# Reshaping a nanobody against a HIRAN domain protein

Target, a HIRAN domain-containing protein from Alphaproteobacteria: MLPQGPAPIKRRGLLAGLAGLAGGLIAPRATQAAAAPSAPILLLESQVAGTAYYDAGKLLKGLSPGQRLTLRRQPDNRHDGLAIEVLVPDAGKLGYVPRIHNQPLARLMDAGKVLHAEVLALTPQEWEKVRIQVWMAG

Starting nanobody: EVQLVESGGGLVQAGGSLGLSCSASGLTFSDALLGWYRQAPGKQREFVARITPDGITKYADTVKGRFTISRDNAKNTVYLQMNSLKPEDTAVYYCSSVGPGELAYWGQGTLVTVSS

The site spans target Y53 in a helix, Q47 in a strand, and loop residues A49, H79, P98, R99, W127 and E128. Numbering runs sequentially along each chain, without an antibody scheme. Every structure and outcome here is a computer prediction, not a laboratory measurement. The starting nanobody is the first working design.

## Variant 1

Q: Binder D31 rests on target H79, G35 grazes target W127, and P53 meets target Y53. Does D31→E/G35→Y/P53→E make a better binder?

A: No, a worse one is predicted, with no dependable placement. Tyrosine may crowd a space that suited glycine.

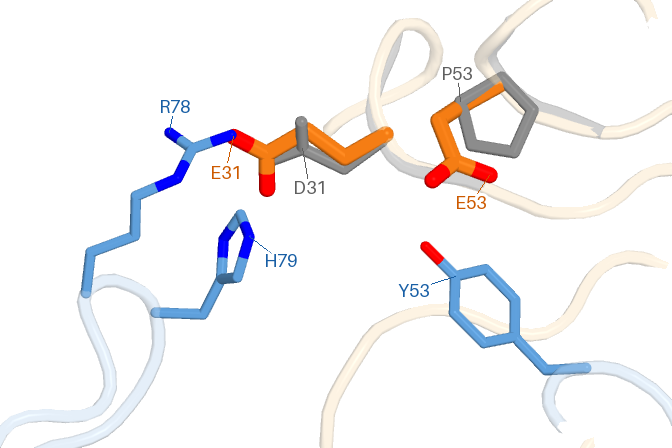
D31→E and P53→E overlaid on the earlier pose near target Y53, R78 and H79, with old side chains gray, new ones orange and target residues blue. In every panel, a dashed line is a polar contact in that particular model; a bond that most other predictions lack is treated as absent in the text.

## Variant 2

Q: Binder D31 touches target H79, while L103 lies against target Q47, A49, P98 and E128. Could D31→T/L103→Q cost some grip?

A: Yes, the predicted grip loosens, and the pose is uncertain. Polar glutamine may replace leucine poorly against alanine and proline.

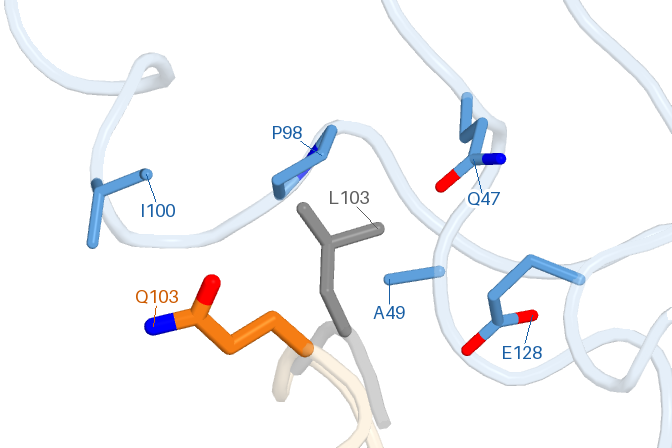
L103→Q beside target Q47, A49, P98 and E128.

## Variant 3

Q: Binder D31 contacts target H79. S96 and A104 touch target W127, and A104's backbone hydrogen-bonds to target E128. How does D31→I/S96→R/A104→W affect complex formation?

A: It is predicted to be disfavoured, and no clear arrangement emerges. Two large side chains may leave W127 too little room.

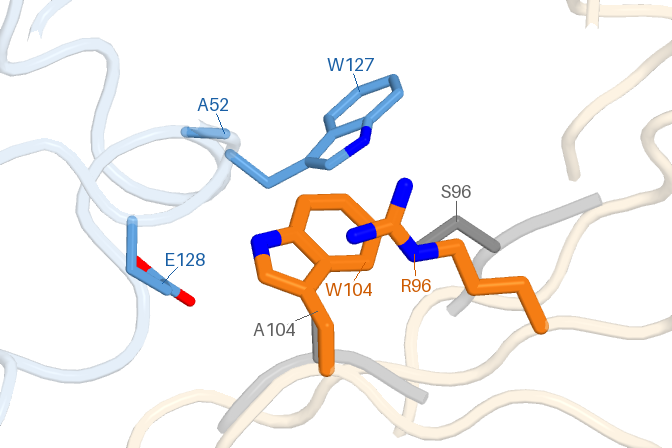
A104→W and S96→R near target A52, W127 and E128.

## Variant 4

Q: Binder L33 bridges target Y53 and W127, and S96 also touches W127. How does L33→Y/S96→N alter the interaction?

A: The modelled interaction is diminished, with no reliable geometry. Both replacements are larger, which could disturb the fit around the tryptophan.

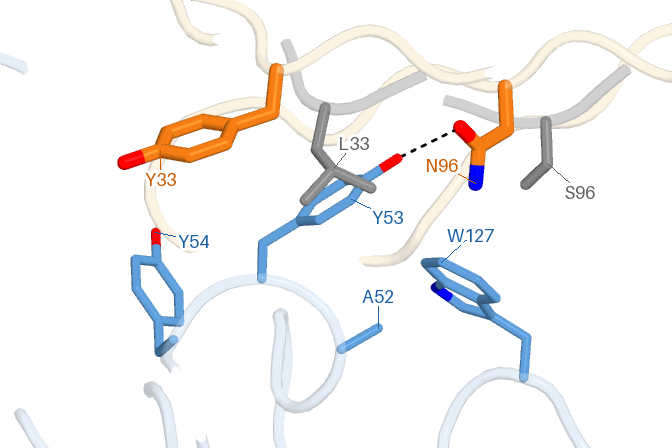
L33→Y and S96→N near target Y53 and W127.

## Variant 5

Q: Binder L33 contacts target Y53 and W127, and L103 covers target Q47, A49, P98 and E128. Does binding survive L33→F/L103→M intact?

A: No, it is predicted to weaken, and the docking is doubtful. Both positions stay hydrophobic, so leucine's shape may matter at one or both.

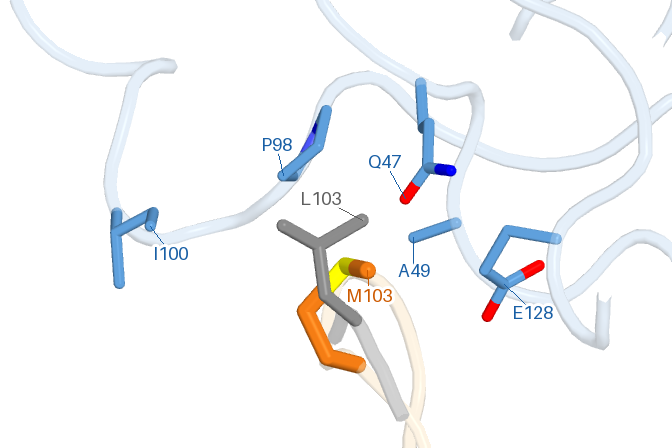
L103→M beside target Q47, A49, P98 and E128.

## Variant 6

Q: Binder G35 brushes target W127, and S96 sits against it. Is G35→S/S96→Y worth trying?

A: Probably not, as binding is predicted to fall. The nanobody finds no convincing position, perhaps because tyrosine overfills serine's space.

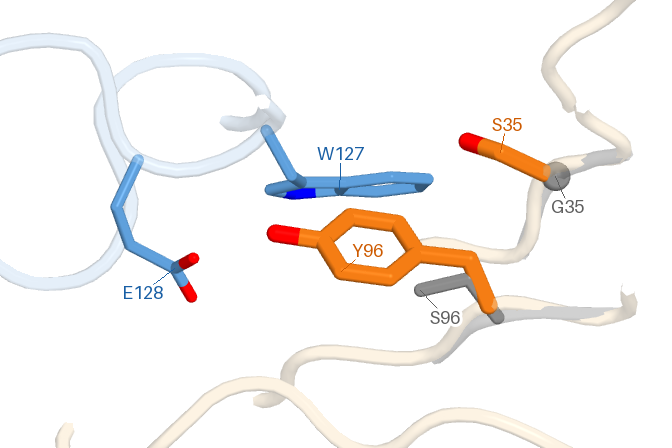
S96→Y and G35→S overlaid on the earlier pose near target W127 and E128.

## Variant 7

Q: In the binder's CDR3 loop, S96 meets target W127, P100 target H79, and L103 the patch around target P98. Does S96→Y/P100→G/L103→R improve the binder?

A: No, it is predicted to be worse, without a trustworthy pose. Added bulk, a floppier loop or charge on a partly nonpolar patch could each contribute.

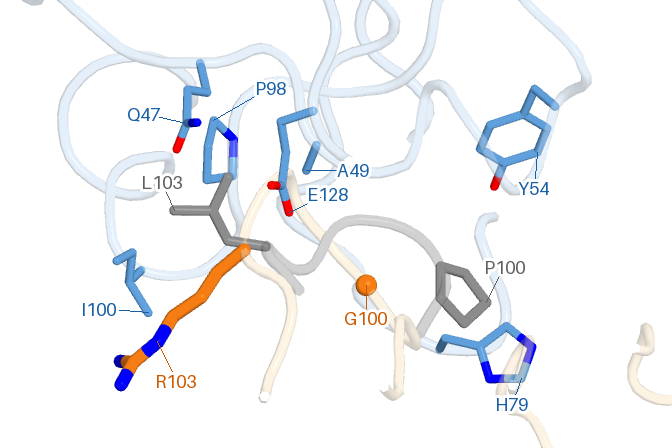
L103→R and P100→G overlaid on the earlier pose near target H79, P98 and E128.

## Variant 8

Q: Binder V98 leans on target W127, and L103 on target Q47, A49, P98 and E128. Could V98→T/L103→H cost some grip?

A: Yes, a looser grip is expected, and the placement is unresolved. Both mutations add polarity where nonpolar contact may be preferred.

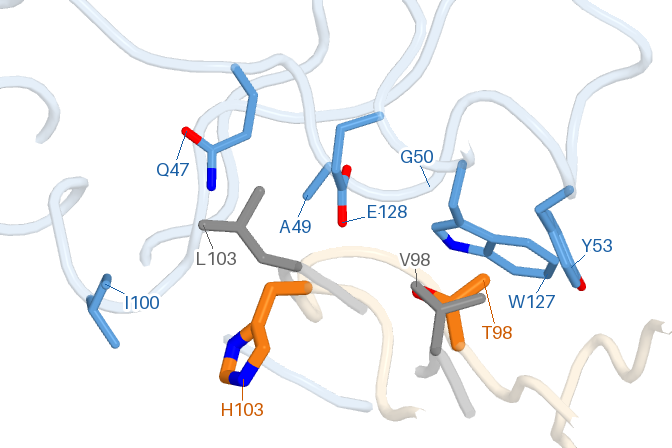
L103→H and V98→T near target Q47, A49, Y53 and W127.

## Variant 9

Q: Binder D31 rests on target H79, and G101 forms a backbone-to-backbone hydrogen bond with target R99. What does D31→Y/G101→V do to complex formation?

A: It is predicted to be strongly favoured, and this becomes the working design. Y31 keeps the H79 contact and gains a backbone hydrogen bond to target Y53. V101 retains its bond and packs against target Y96 and R99.

Elsewhere, binder R50 reaches target W127, E102 touches target R99, and P100 gains a backbone hydrogen bond to target Y54. Valine plausibly fills empty space and steadies CDR3, though either mutation could drive the gain.

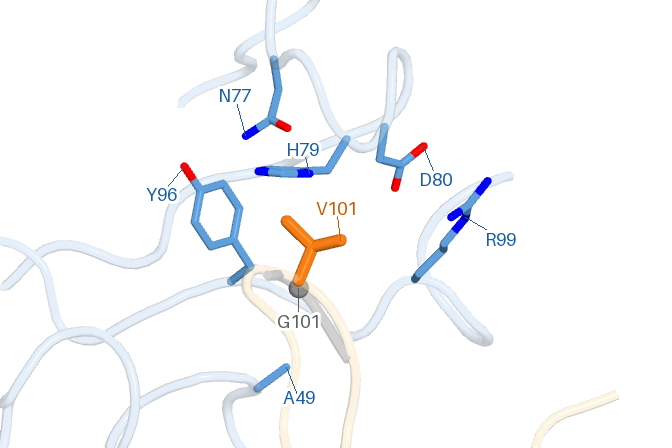
G101→V among target N77, H79, D80, Y96 and R99.

## Variant 10

Q: Binder V98 contacts target W127, while V101 touches target Y96 and R99. How does V98→G/V101→L alter the interaction?

A: It is predicted to be diminished. G98 only skims W127. L101 keeps the backbone bond to R99 but now lies against target D80, A83 and Y96.

Binder L33 and P100 gain packing on target A52 and Y54 respectively, but P100's hydrogen bond to Y54 goes. So do binder R50's contact and S96's hydrogen bond with W127. A less well enclosed tryptophan may explain the decline.

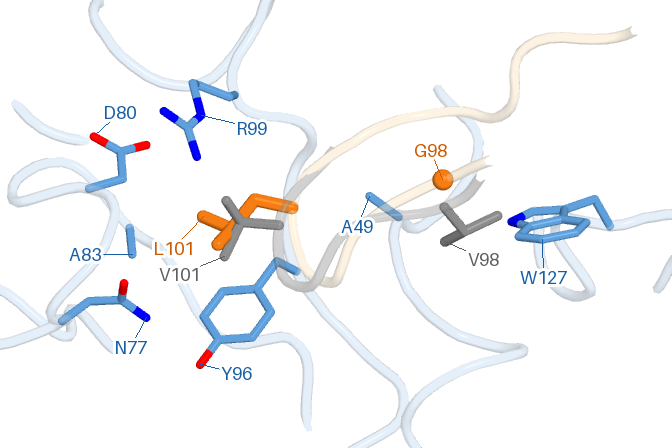
V101→L and V98→G near target D80, A83, Y96, R99 and W127.

## Variant 11

Q: Binder L33 spans target Y53 and W127. P100 touches target Y53 and H79 and hydrogen-bonds to Y54, while E102 forms a salt bridge with target R99. Does binding survive L33→I/P100→I/E102→D intact?

A: No, it is predicted to weaken sharply. I100 contacts target Y53, Y54, H79 and Y96, and D102 keeps the salt bridge, but I33 no longer reaches W127.

Binder R50's contact and S96's hydrogen bond with W127 also vanish, as does Y31's bond to Y53. Isoleucine branches closer to the backbone than leucine and may be unable to span both rings.

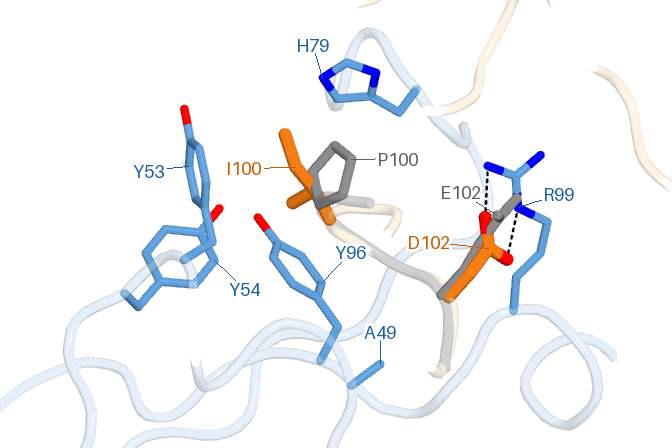
P100→I and E102→D near target Y53, Y54, H79, Y96 and R99.

## Variant 12

Q: Binder V98 touches target W127, P100 engages target Y53, Y54 and H79, and E102 pairs with target R99. Is V98→A/P100→I/E102→D worth trying?

A: Probably, yes. A gain in binding is predicted, making this the working design. A98 touches W127 and Y53, with a backbone hydrogen bond to the latter. I100 packs on Y53 and H79 and bonds backbone to backbone with target G50, perhaps using the amide hydrogen that proline lacks. D102 preserves the salt bridge.

Binder L33 gains target A52 and a backbone bond to Y53, and Y37 bonds to target Q125's backbone. Binder Y31 loses its contacts, and V101 stops packing on R99. Variant 11 shares two of these mutations, so the contrast points to L33→I hurting, V98→A helping, or both.

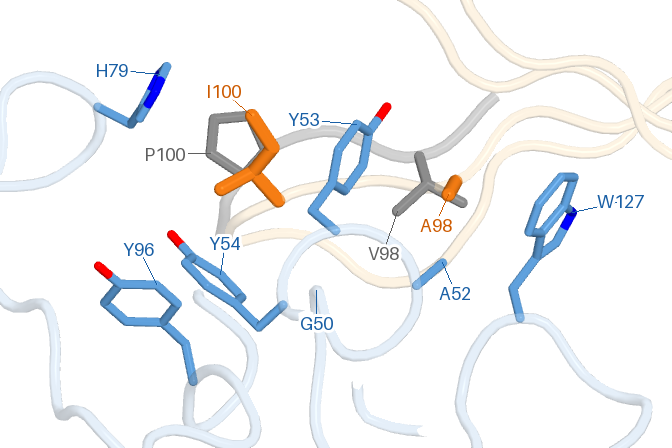
P100→I and V98→A near target G50, Y53, H79 and W127.

## Variant 13

Q: Binder S97 grazes target W127, A98 meets target Y53 and W127, and D102 pairs with target R99. Does S97→T/A98→S/D102→R make a better binder?

A: No, a far worse one is predicted. The pose shifts: T97 has no lasting contact, S98 keeps only W127, and R102 merely brushes target A49, G50 and R99. Backbone bonds from binder L33 to Y53 and binder G99 to G50 disappear. Replacing a salt bridge with two positive charges is a likely contributor.

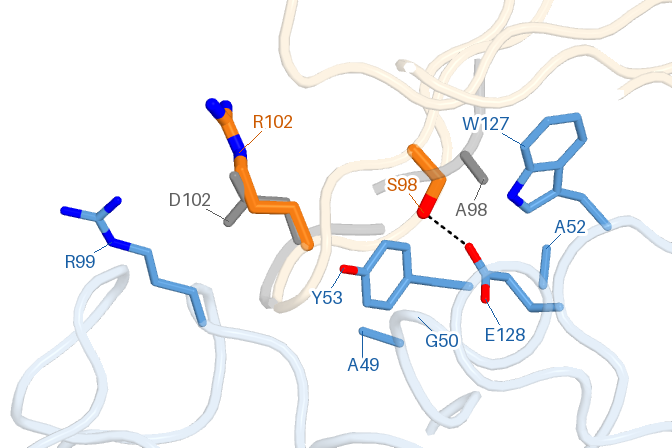
D102→R and A98→S near target G50, Y53, R99 and W127.

## Variant 14

Q: Binder L33 contacts target A52, Y53 and W127, G35 skims W127, and D102 pairs with target R99. Could L33→F/G35→Q/D102→Y cost some grip?

A: Yes, the predicted grip loosens greatly, leaving no credible pose. Tyrosine cannot form the salt bridge, and the other mutations may crowd W127.

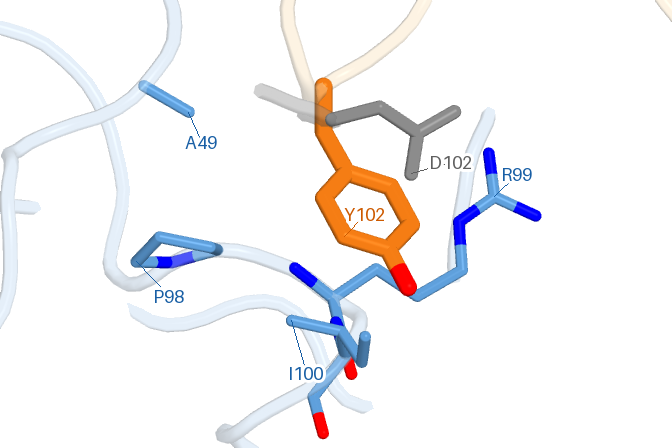
D102→Y overlaid on the earlier pose near target A49, P98 and R99.

## Variant 15

Q: Binder L34 brushes target W127, S96 hydrogen-bonds to it, and L103 lies on target Q47, P98 and E128. How does L34→I/S96→Q/L103→D affect complex formation?

A: It is predicted to be strongly disfavoured, with the arrangement undetermined. Aspartate may repel E128, and glutamine may be too long for serine's space.

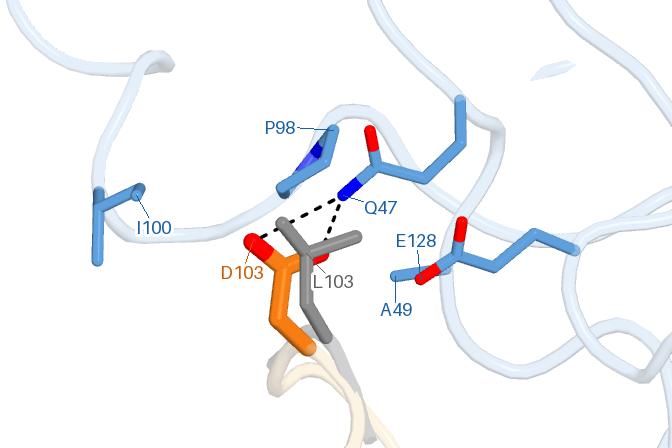
L103→D beside target Q47, P98 and E128.

## What the predictions favor

The best design is variant 12, carrying D31→Y/V98→A/P100→I/G101→V/E102→D. Its interface is confidently modelled, and it is predicted to bind far better than the start.

Final sequence: EVQLVESGGGLVQAGGSLGLSCSASGLTFSYALLGWYRQAPGKQREFVARITPDGITKYADTVKGRFTISRDNAKNTVYLQMNSLKPEDTAVYYCSSAGIVDLAYWGQGTLVTVSS

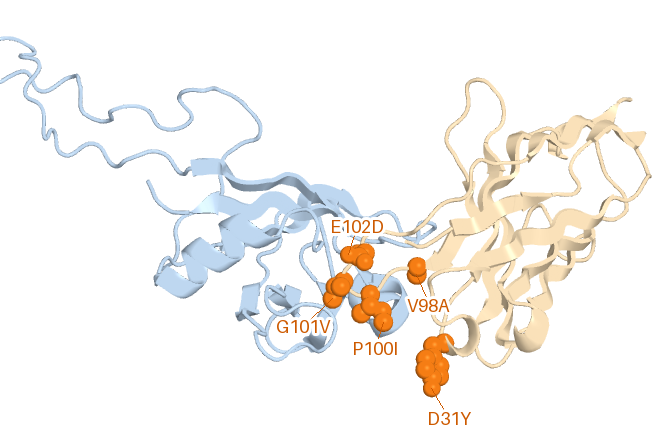
The final complex, with the target pale blue, the binder pale orange and the side chains that differ from the start as orange spheres.

The predictions favor enclosing target W127 with binder L33, Y37, R50, S96, A98, A104 and W106. Leucine at 33 and a small nonpolar residue at 98 also reach target Y53, while serine at 96 supplies a hydrogen bond with little bulk.

Further along CDR3, they favor backbone bonds from binder 99 and 100 to target G50, and from 101 to target R99. Nonpolar I100 and V101 cover target H79, an acid at 102 pairs with R99, and leucine at 103 covers target P98. Binder Y31 ends without a steady contact, so its role is unclear.

Variants that enlarge binder 35 or 96, replace L33 or L103, or remove the acid at 102 all fare worse in the models. These are the changes to avoid, although none appears without other mutations, so individual blame remains an inference.